The target is a DUF1840 domain-containing protein from Burkholderiales.

Target sequence: MLYRFKSQASADVVMLEPSARHLLEIIGKRPGAPGVITVDQMPAAISALEAAVASEAKMANHGNHDAHAVEDHDARAEQEHVSLHQRVTPLLHMLKESHGEGKDIVWGT

Starting nanobody (VHH), numbered sequentially along the chain: QLQLVESGGGLVQAGGSMRLSCAASRNIEYDDVGWHRQAPGKQRELVAKIIIEYTSYADSVKGRFTISRDNTKNTVYLQMNSLKVEDTAVYYCAAYDFAVKRTYWGQGTQVTVSS

This is the structural model for those sequences.
């Protein structure tokens, strides 16, 4: 199932439901219902996504220092994995464009 | 195909109140719905907007104007209190439809605030 994020300021951003749910939860929005990110909420949403990407990078560095903490030994799963940074990028661009143009973002409409 | 019809305008004394209505031909809960106004010789400006449960206002009307929606009547309202002569304008209802990416406008209603 696909989520479609819409804004007057940009082209639609489409993603698979698991990715959309994850990103909406990071921003503090409830997935599965029609919703909006208002212009006033966009700085906090941008900061939350950027903090989540930074946190993922920090945990990867700690895992590298502790060789027994996290194992990435399933090569097929790794080849299919898309990093949080890569998943965030389209929505982050939409947030920045929409904030600059003063246009809300909606989904589920 | 969205039709918007404004009503409720007229003549009012400064300090008075007035409520505008914008009746839509379909449910507009998920549209970006706003009240705009245009005074003679000025550009049209956004006054208030509502989408789902979120509202916002131009600084010039904060604390005096309230936008609301009745989804059972497909109607958006603008309650205008403490009216000033500078609020005199034609008021327009507009709705942006995210599915077709188009803004629909009403024909406008005149509000005249006398001193």
């Amino acid at each position: 199932m696909l989520y479609r994020f819409k804004s007057q300021a940009s082209a639609d951003v489409v993603m698979l439901e698991p990715s959309a749910r994850h990103l909406l939860e990071i921003i503090g929005k409830r997935p599965g219902a029609p919703g909006v990110i208002t212009v006033d909420q966009m700085p906090a949403a941008i900061s939350a996504l950027e903090a989540a990407v930074a946190s993922e990078a920090k945990m990867a560095n700690h895992g590298n220092h502790d060789a027994h903490a996290v194992e990435d030994h399933d090569a097929r799963a790794e080849q299919e994995h898309v990093s949080l940074h890569q998943r965030v990028t389209p929505l982050l661009h939409m947030l920045k464009e929409s904030h600059g143009e003063g246009k809300d973002i909606v989904w589920g409409t | 195909q969205l039709q918007l019809v404004e009503s409720g305008g007229g003549l009012v004394q400064a300090g008075g109140s007035m409520r505008l209505s914008c009746a839509a031909s379909r449910n507009i809960e998920y549209d970006d719905v706003g009240w705009h106004r245009q005074a003679p010789g000025k550009q049209r400006e956004l006054v208030a907007k509502i989408i789902i449960e979120y509202t916002s206002y131009a600084d010039s009307v904060k604390g005096r104007f309230t936008i609301s929606r009745d989804n059972t009547k497909n109607t958006v309202y603008l309650q205008m209190n403490s009216l000033k002569v500078e609020d005199t304008a034609v008021y327009y209802c507009a709705a942006y439809d995210f599915a077709v990416k188009r803004t629909y406008w009403g024909q406008g209603t005149q509000v005249t605030v006398s001193s």

All structures and binding effects described here come from computation rather than measurement.

Round 1 makes Y30D in CDR1 of the starting design, the first parent. Binder Tyr30 rests against target Pro34 and Thr109. The predicted effect is that binding gets weaker. Asp30 keeps Thr109 but loses Pro34, probably because a short, charged side chain cannot cover a proline as an aromatic ring does. The change is dropped.

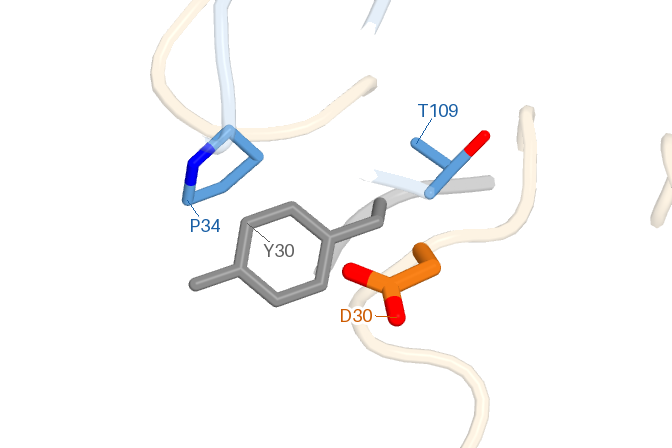
Y30D beside target Pro34 and Thr109, with the old side chain gray, the new one orange and target residues blue. Only one of the repeated predictions is pictured each time, with dashes for its possible hydrogen bonds; the text goes by what most predictions agree on, which may be fewer bonds.

Round 2 tries F98P in CDR3, where Phe98 lies against target Lys6, Ser7 and Val106. The change is predicted to make the binder bind far worse, and no reliable complex is obtained. Proline removes the aromatic ring and restricts the backbone, either of which could matter.

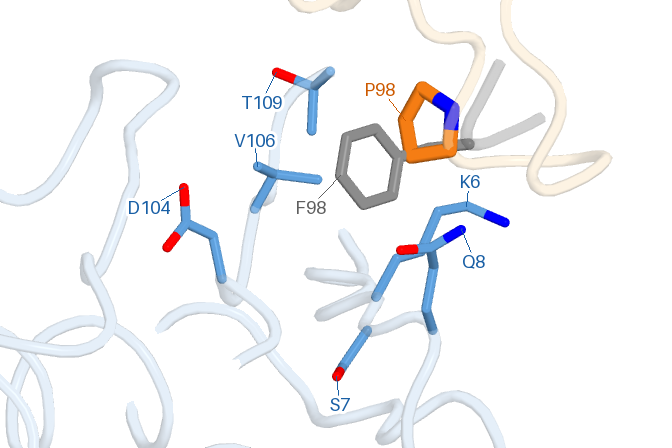
F98P near target Lys6, Ser7 and Val106.

Round 3 combines Y30W/F98M, replacing the binder rings on target Pro34 and Thr109 and on target Lys6, Ser7 and Val106. If the binder takes on both, its engagement is expected to be severely impaired. The variant cannot be placed with confidence, and this round cannot separate the two changes.

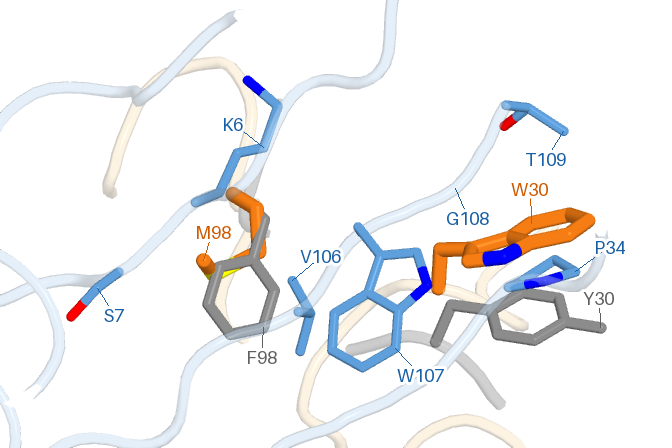
Y30W/F98M among target Lys6, Ser7, Pro34, Val106 and Thr109.

Round 4 makes I51Y in CDR2, where Ile51 contacts Val36 and Val106 on the target's strands. With this change, the binder is predicted to bind much worse. No dependable binding arrangement emerges, but tyrosine may be too bulky for the space beside the valines.

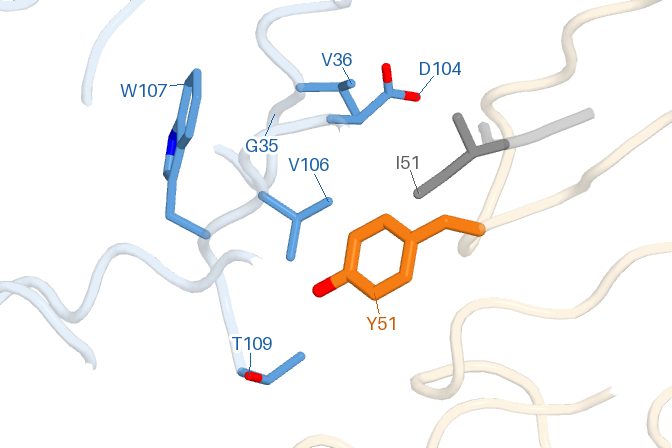
I51Y near target Val36 and Val106.

Round 5 pairs K49R/Y96F. Lys49 in CDR2 forms a salt bridge with target Asp104, and Tyr96 in CDR3 leans on target Gln8. Predicted binding is neither clearly stronger nor weaker, so the parent stays. Arg49 and Phe96 keep the same partners, and binder Lys101 gains hydrogen bonds to the backbone of target Ser7 and Ser10. Retaining the positive charge and the ring appears sufficient.

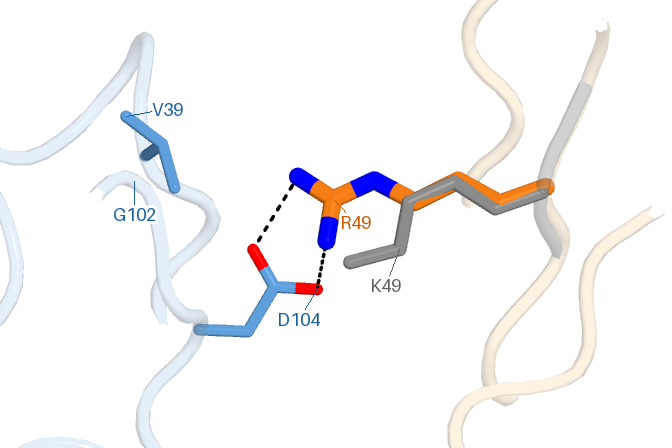
K49R with target Val39, Gly102 and Asp104.

Round 6 introduces A99E in CDR3, where Ala99 only grazes target Lys6. The change makes the binder bind better in the prediction. Glu99 forms a salt bridge with Lys6, and pairing with this charge probably explains the gain. The A99E variant becomes the parent.

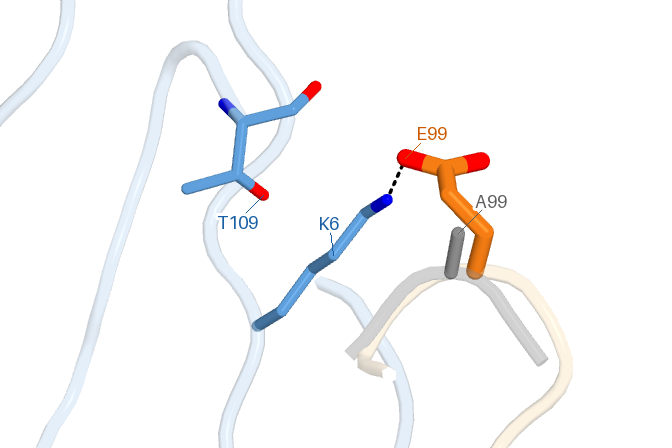
A99E with target Lys6 and Thr109.

Round 7 applies Y30W alone, replacing the tyrosine that touches target Pro34 and Thr109. If the parent takes it on, engagement is expected to be greatly impaired. Trp30 still meets Pro34 but loses Thr109, suggesting that the larger ring fits poorly and that being aromatic is not enough here.

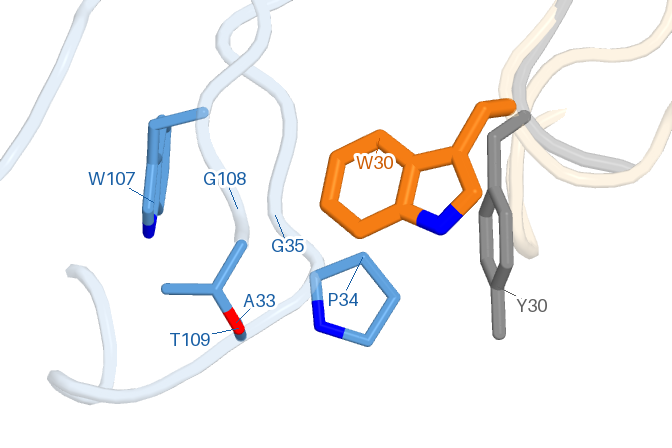
Y30W near target Pro34, Gly35 and Thr109.

Round 8 makes F98Y/E99D. In the parent, Phe98 contacts target Lys6, Ser7 and Val106, while Glu99 pairs with that same lysine. With both changes made, the binder is predicted to bind better. Tyr98 keeps Lys6 and Val106 but leaves Ser7, and Asp99 retains the salt bridge. These contacts do not explain the gain, and neither change can be credited alone. Both are carried into the new parent.

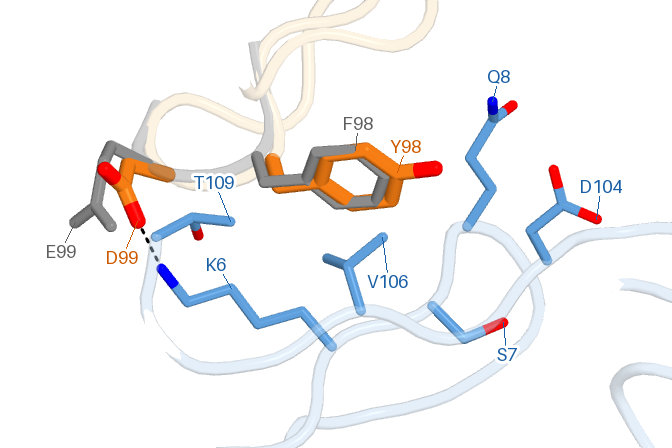
F98Y/E99D near target Lys6, Ser7 and Val106.

Round 9 tries Y96R at the binder tyrosine lying against target Gln8. The computed effect is much weaker binding. Arg96 still touches Gln8 but brings a positive charge close to target Lys103. Repulsion may outweigh the new hydrogen bonds, which join the backbone of binder Asp97 to Gln8, and binder Lys101 to the backbone of target Ser7 and Ser10.

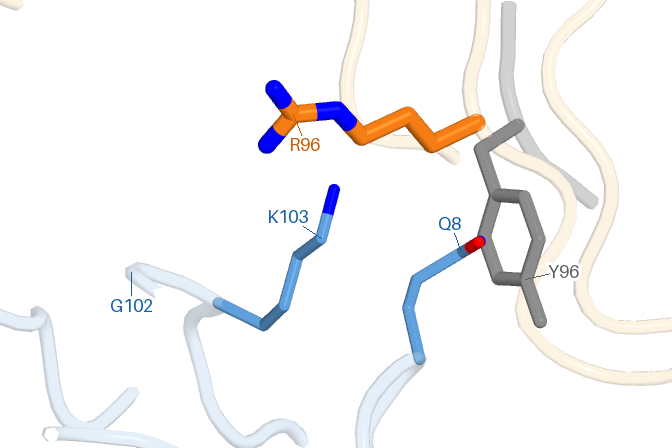
Y96R with target Gln8, Gly102 and Lys103.

Round 10 combines Y98M/D99N, replacing the binder ring on target Lys6 and Val106 and the acid paired with Lys6. Together they are predicted to make it bind far worse. Met98 touches only Val106, Asn99 offers Lys6 a hydrogen bond in place of the salt bridge, and binder Tyr54 loses its hydrogen bond to target Lys29. A looser hold on Lys6 is a plausible cause, though each change's share is unknown.

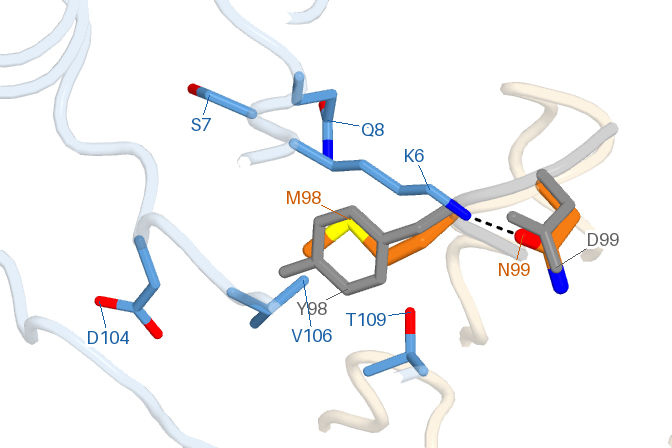
Y98M/D99N near target Lys6 and Val106.

Round 11 makes Y30F/Y98G. Binder Tyr30 sits on target Pro34 and Thr109, and binder Tyr98 on target Lys6 and Val106. With this pair, modelled engagement is sharply impaired, and the binder's placement is uncertain. Removing the whole side chain at 98 seems the more drastic step, but the hydroxyl lost at 30 could also contribute.

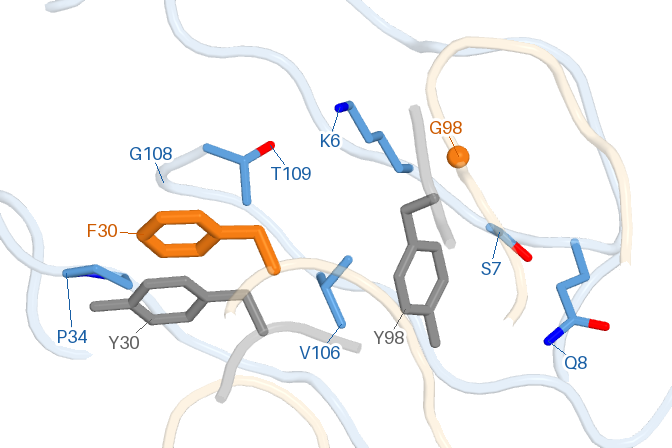
Y30F/Y98G among target Lys6, Pro34, Val106 and Thr109.

Round 12 introduces I52F in CDR2, where Ile52 lies over target Pro34 and Gly35. If this change is made, the binder is expected to bind better. Phe52 keeps those contacts and also reaches target Val36. Binder Tyr54 now touches and hydrogen-bonds to target Gln41 while losing its bond to target Lys29, and binder Ile51 leaves target Val106. The broader ring probably covers this nonpolar patch more fully, although the nearby shifts may play a part. I52F joins the parent.

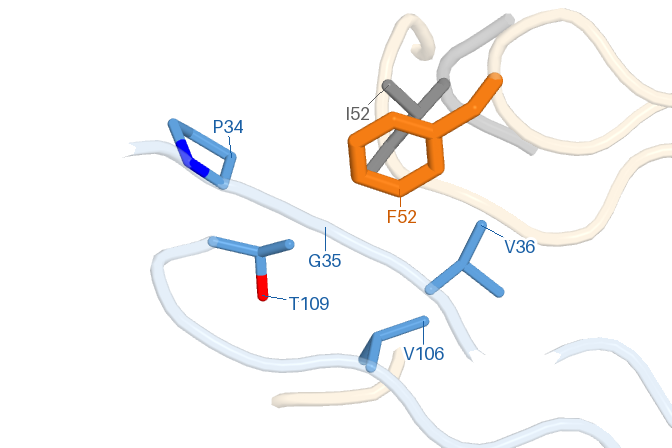
I52F near target Pro34, Gly35 and Val36.

Round 13 tries D32N in CDR1, where Asp32 sits close to the like charge of target Asp104. The expected effect is that binding stays about as strong. Asn32 hydrogen-bonds to Asp104, and binder Ile51 regains target Val106. The contacts look favorable and leave the lack of gain unexplained. The parent keeps Asp32.

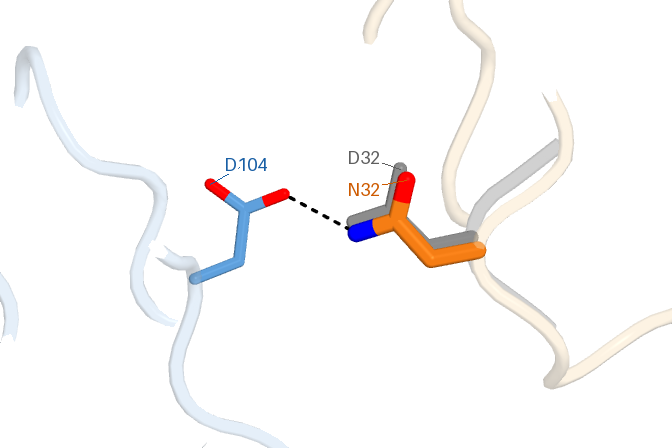
D32N beside target Asp104.

Round 14 pairs F52G/Y98K. Binder Phe52 covers target Pro34, Gly35 and Val36, while binder Tyr98 meets target Lys6 and Val106. The pair is predicted to make binding far worse, with no trustworthy complex to inspect. Glycine presumably leaves its patch uncovered, and a lysine at 98 could repel Lys6, but the effects are not separated.

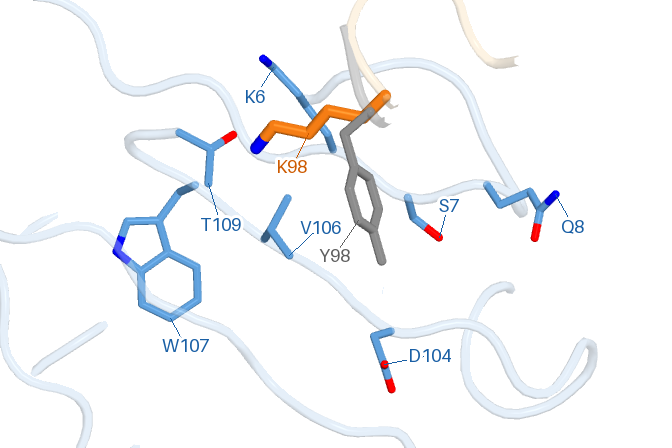
Y98K near target Lys6 and Val106, with the variant superimposed on the parent's pose.

Round 15 makes I51S at the binder isoleucine that touches target Val36. If the binder takes this on, its engagement is predicted to suffer greatly. No clear binding mode is found. Serine is probably too small and polar for the valine, which together with I51Y suggests a need for a medium-sized hydrophobic side chain.

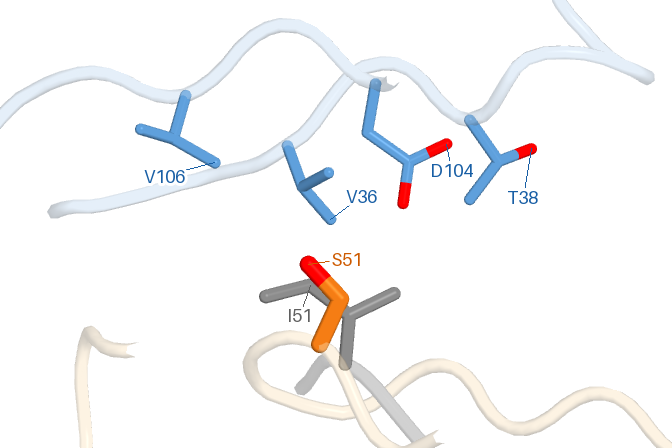
I51S near target Val36, Thr38 and Val106.

Round 16 tries K101R in CDR3, where Lys101 forms a salt bridge with target Asp12. With this change, the binder is expected to bind about equally well. Arg101 keeps the bridge and adds hydrogen bonds to the backbone of target Ser7 and Ser10. The shared charge may matter more than those additions, and the parent retains Lys101.

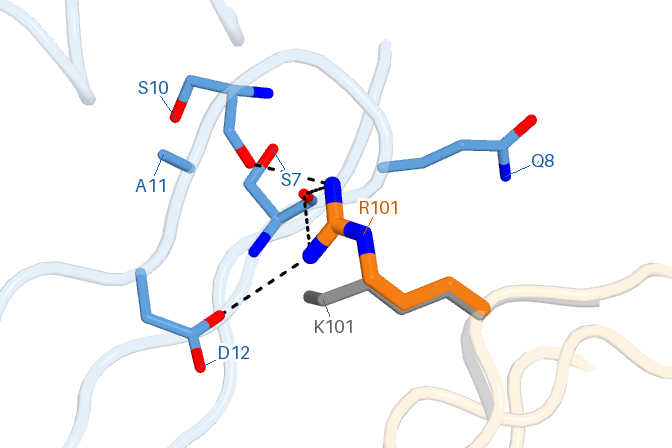
K101R near target Ser7, Ser10 and Asp12.

Round 17 makes K49N at the binder lysine paired with target Asp104. The predicted effect is that binding gets much weaker, and the complex cannot be modelled reliably. A short, neutral asparagine cannot form the salt bridge, which probably matters, given that arginine kept it and was tolerated in round 5.

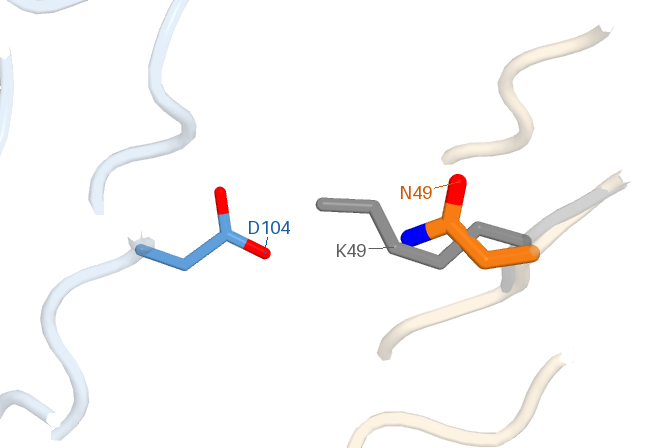
K49N beside target Asp104, with the variant superimposed on the parent's pose.

The best design overall is the parent from round 12, which differs from the start by I52F/F98Y/A99D. It is predicted to bind far better than the starting nanobody, and its interface is modelled with confidence.

Final sequence: QLQLVESGGGLVQAGGSMRLSCAASRNIEYDDVGWHRQAPGKQRELVAKIIFEYTSYADSVKGRFTISRDNTKNTVYLQMNSLKVEDTAVYYCAAYDYDVKRTYWGQGTQVTVSS

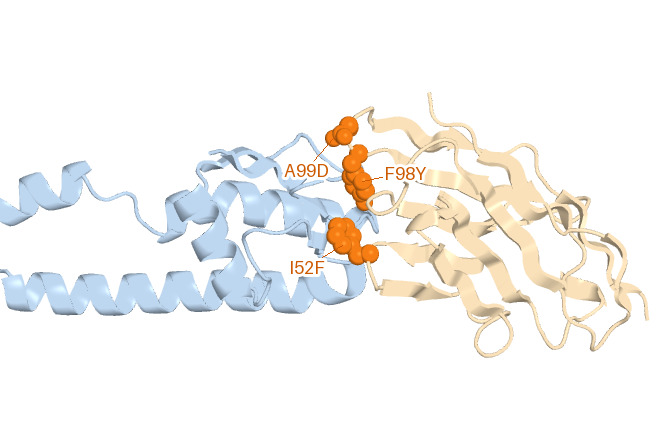
The whole final complex, with the target pale blue, the binder pale orange and the I52F/F98Y/A99D side chains as orange spheres.

For this target, the predictions favor well-fitted rings and hydrophobic side chains flanked by complementary charges. On the binder, that means tyrosine at 30 against target Pro34 and Thr109, isoleucine at 51 against target Val36, phenylalanine at 52 across target Pro34 to Val36, and an aromatic ring at 98 against target Lys6 and Val106. They also favor an acid at 99 for target Lys6, lysine or arginine at 49 and 101 for target Asp104 and Asp12 respectively, and tyrosine or phenylalanine at 96 for target Gln8. Binder Tyr54 contacts target Val36, Thr38 and Gln41 but is never varied, while position 32 accepts aspartate or asparagine.

The predictions argue against aspartate or tryptophan at binder position 30, a bulky or small polar residue at 51, loss of the positive charge at 49, and a positive charge at 96. Every variant lacking an aromatic ring at 98 also fares far worse, although most of those carry a second change.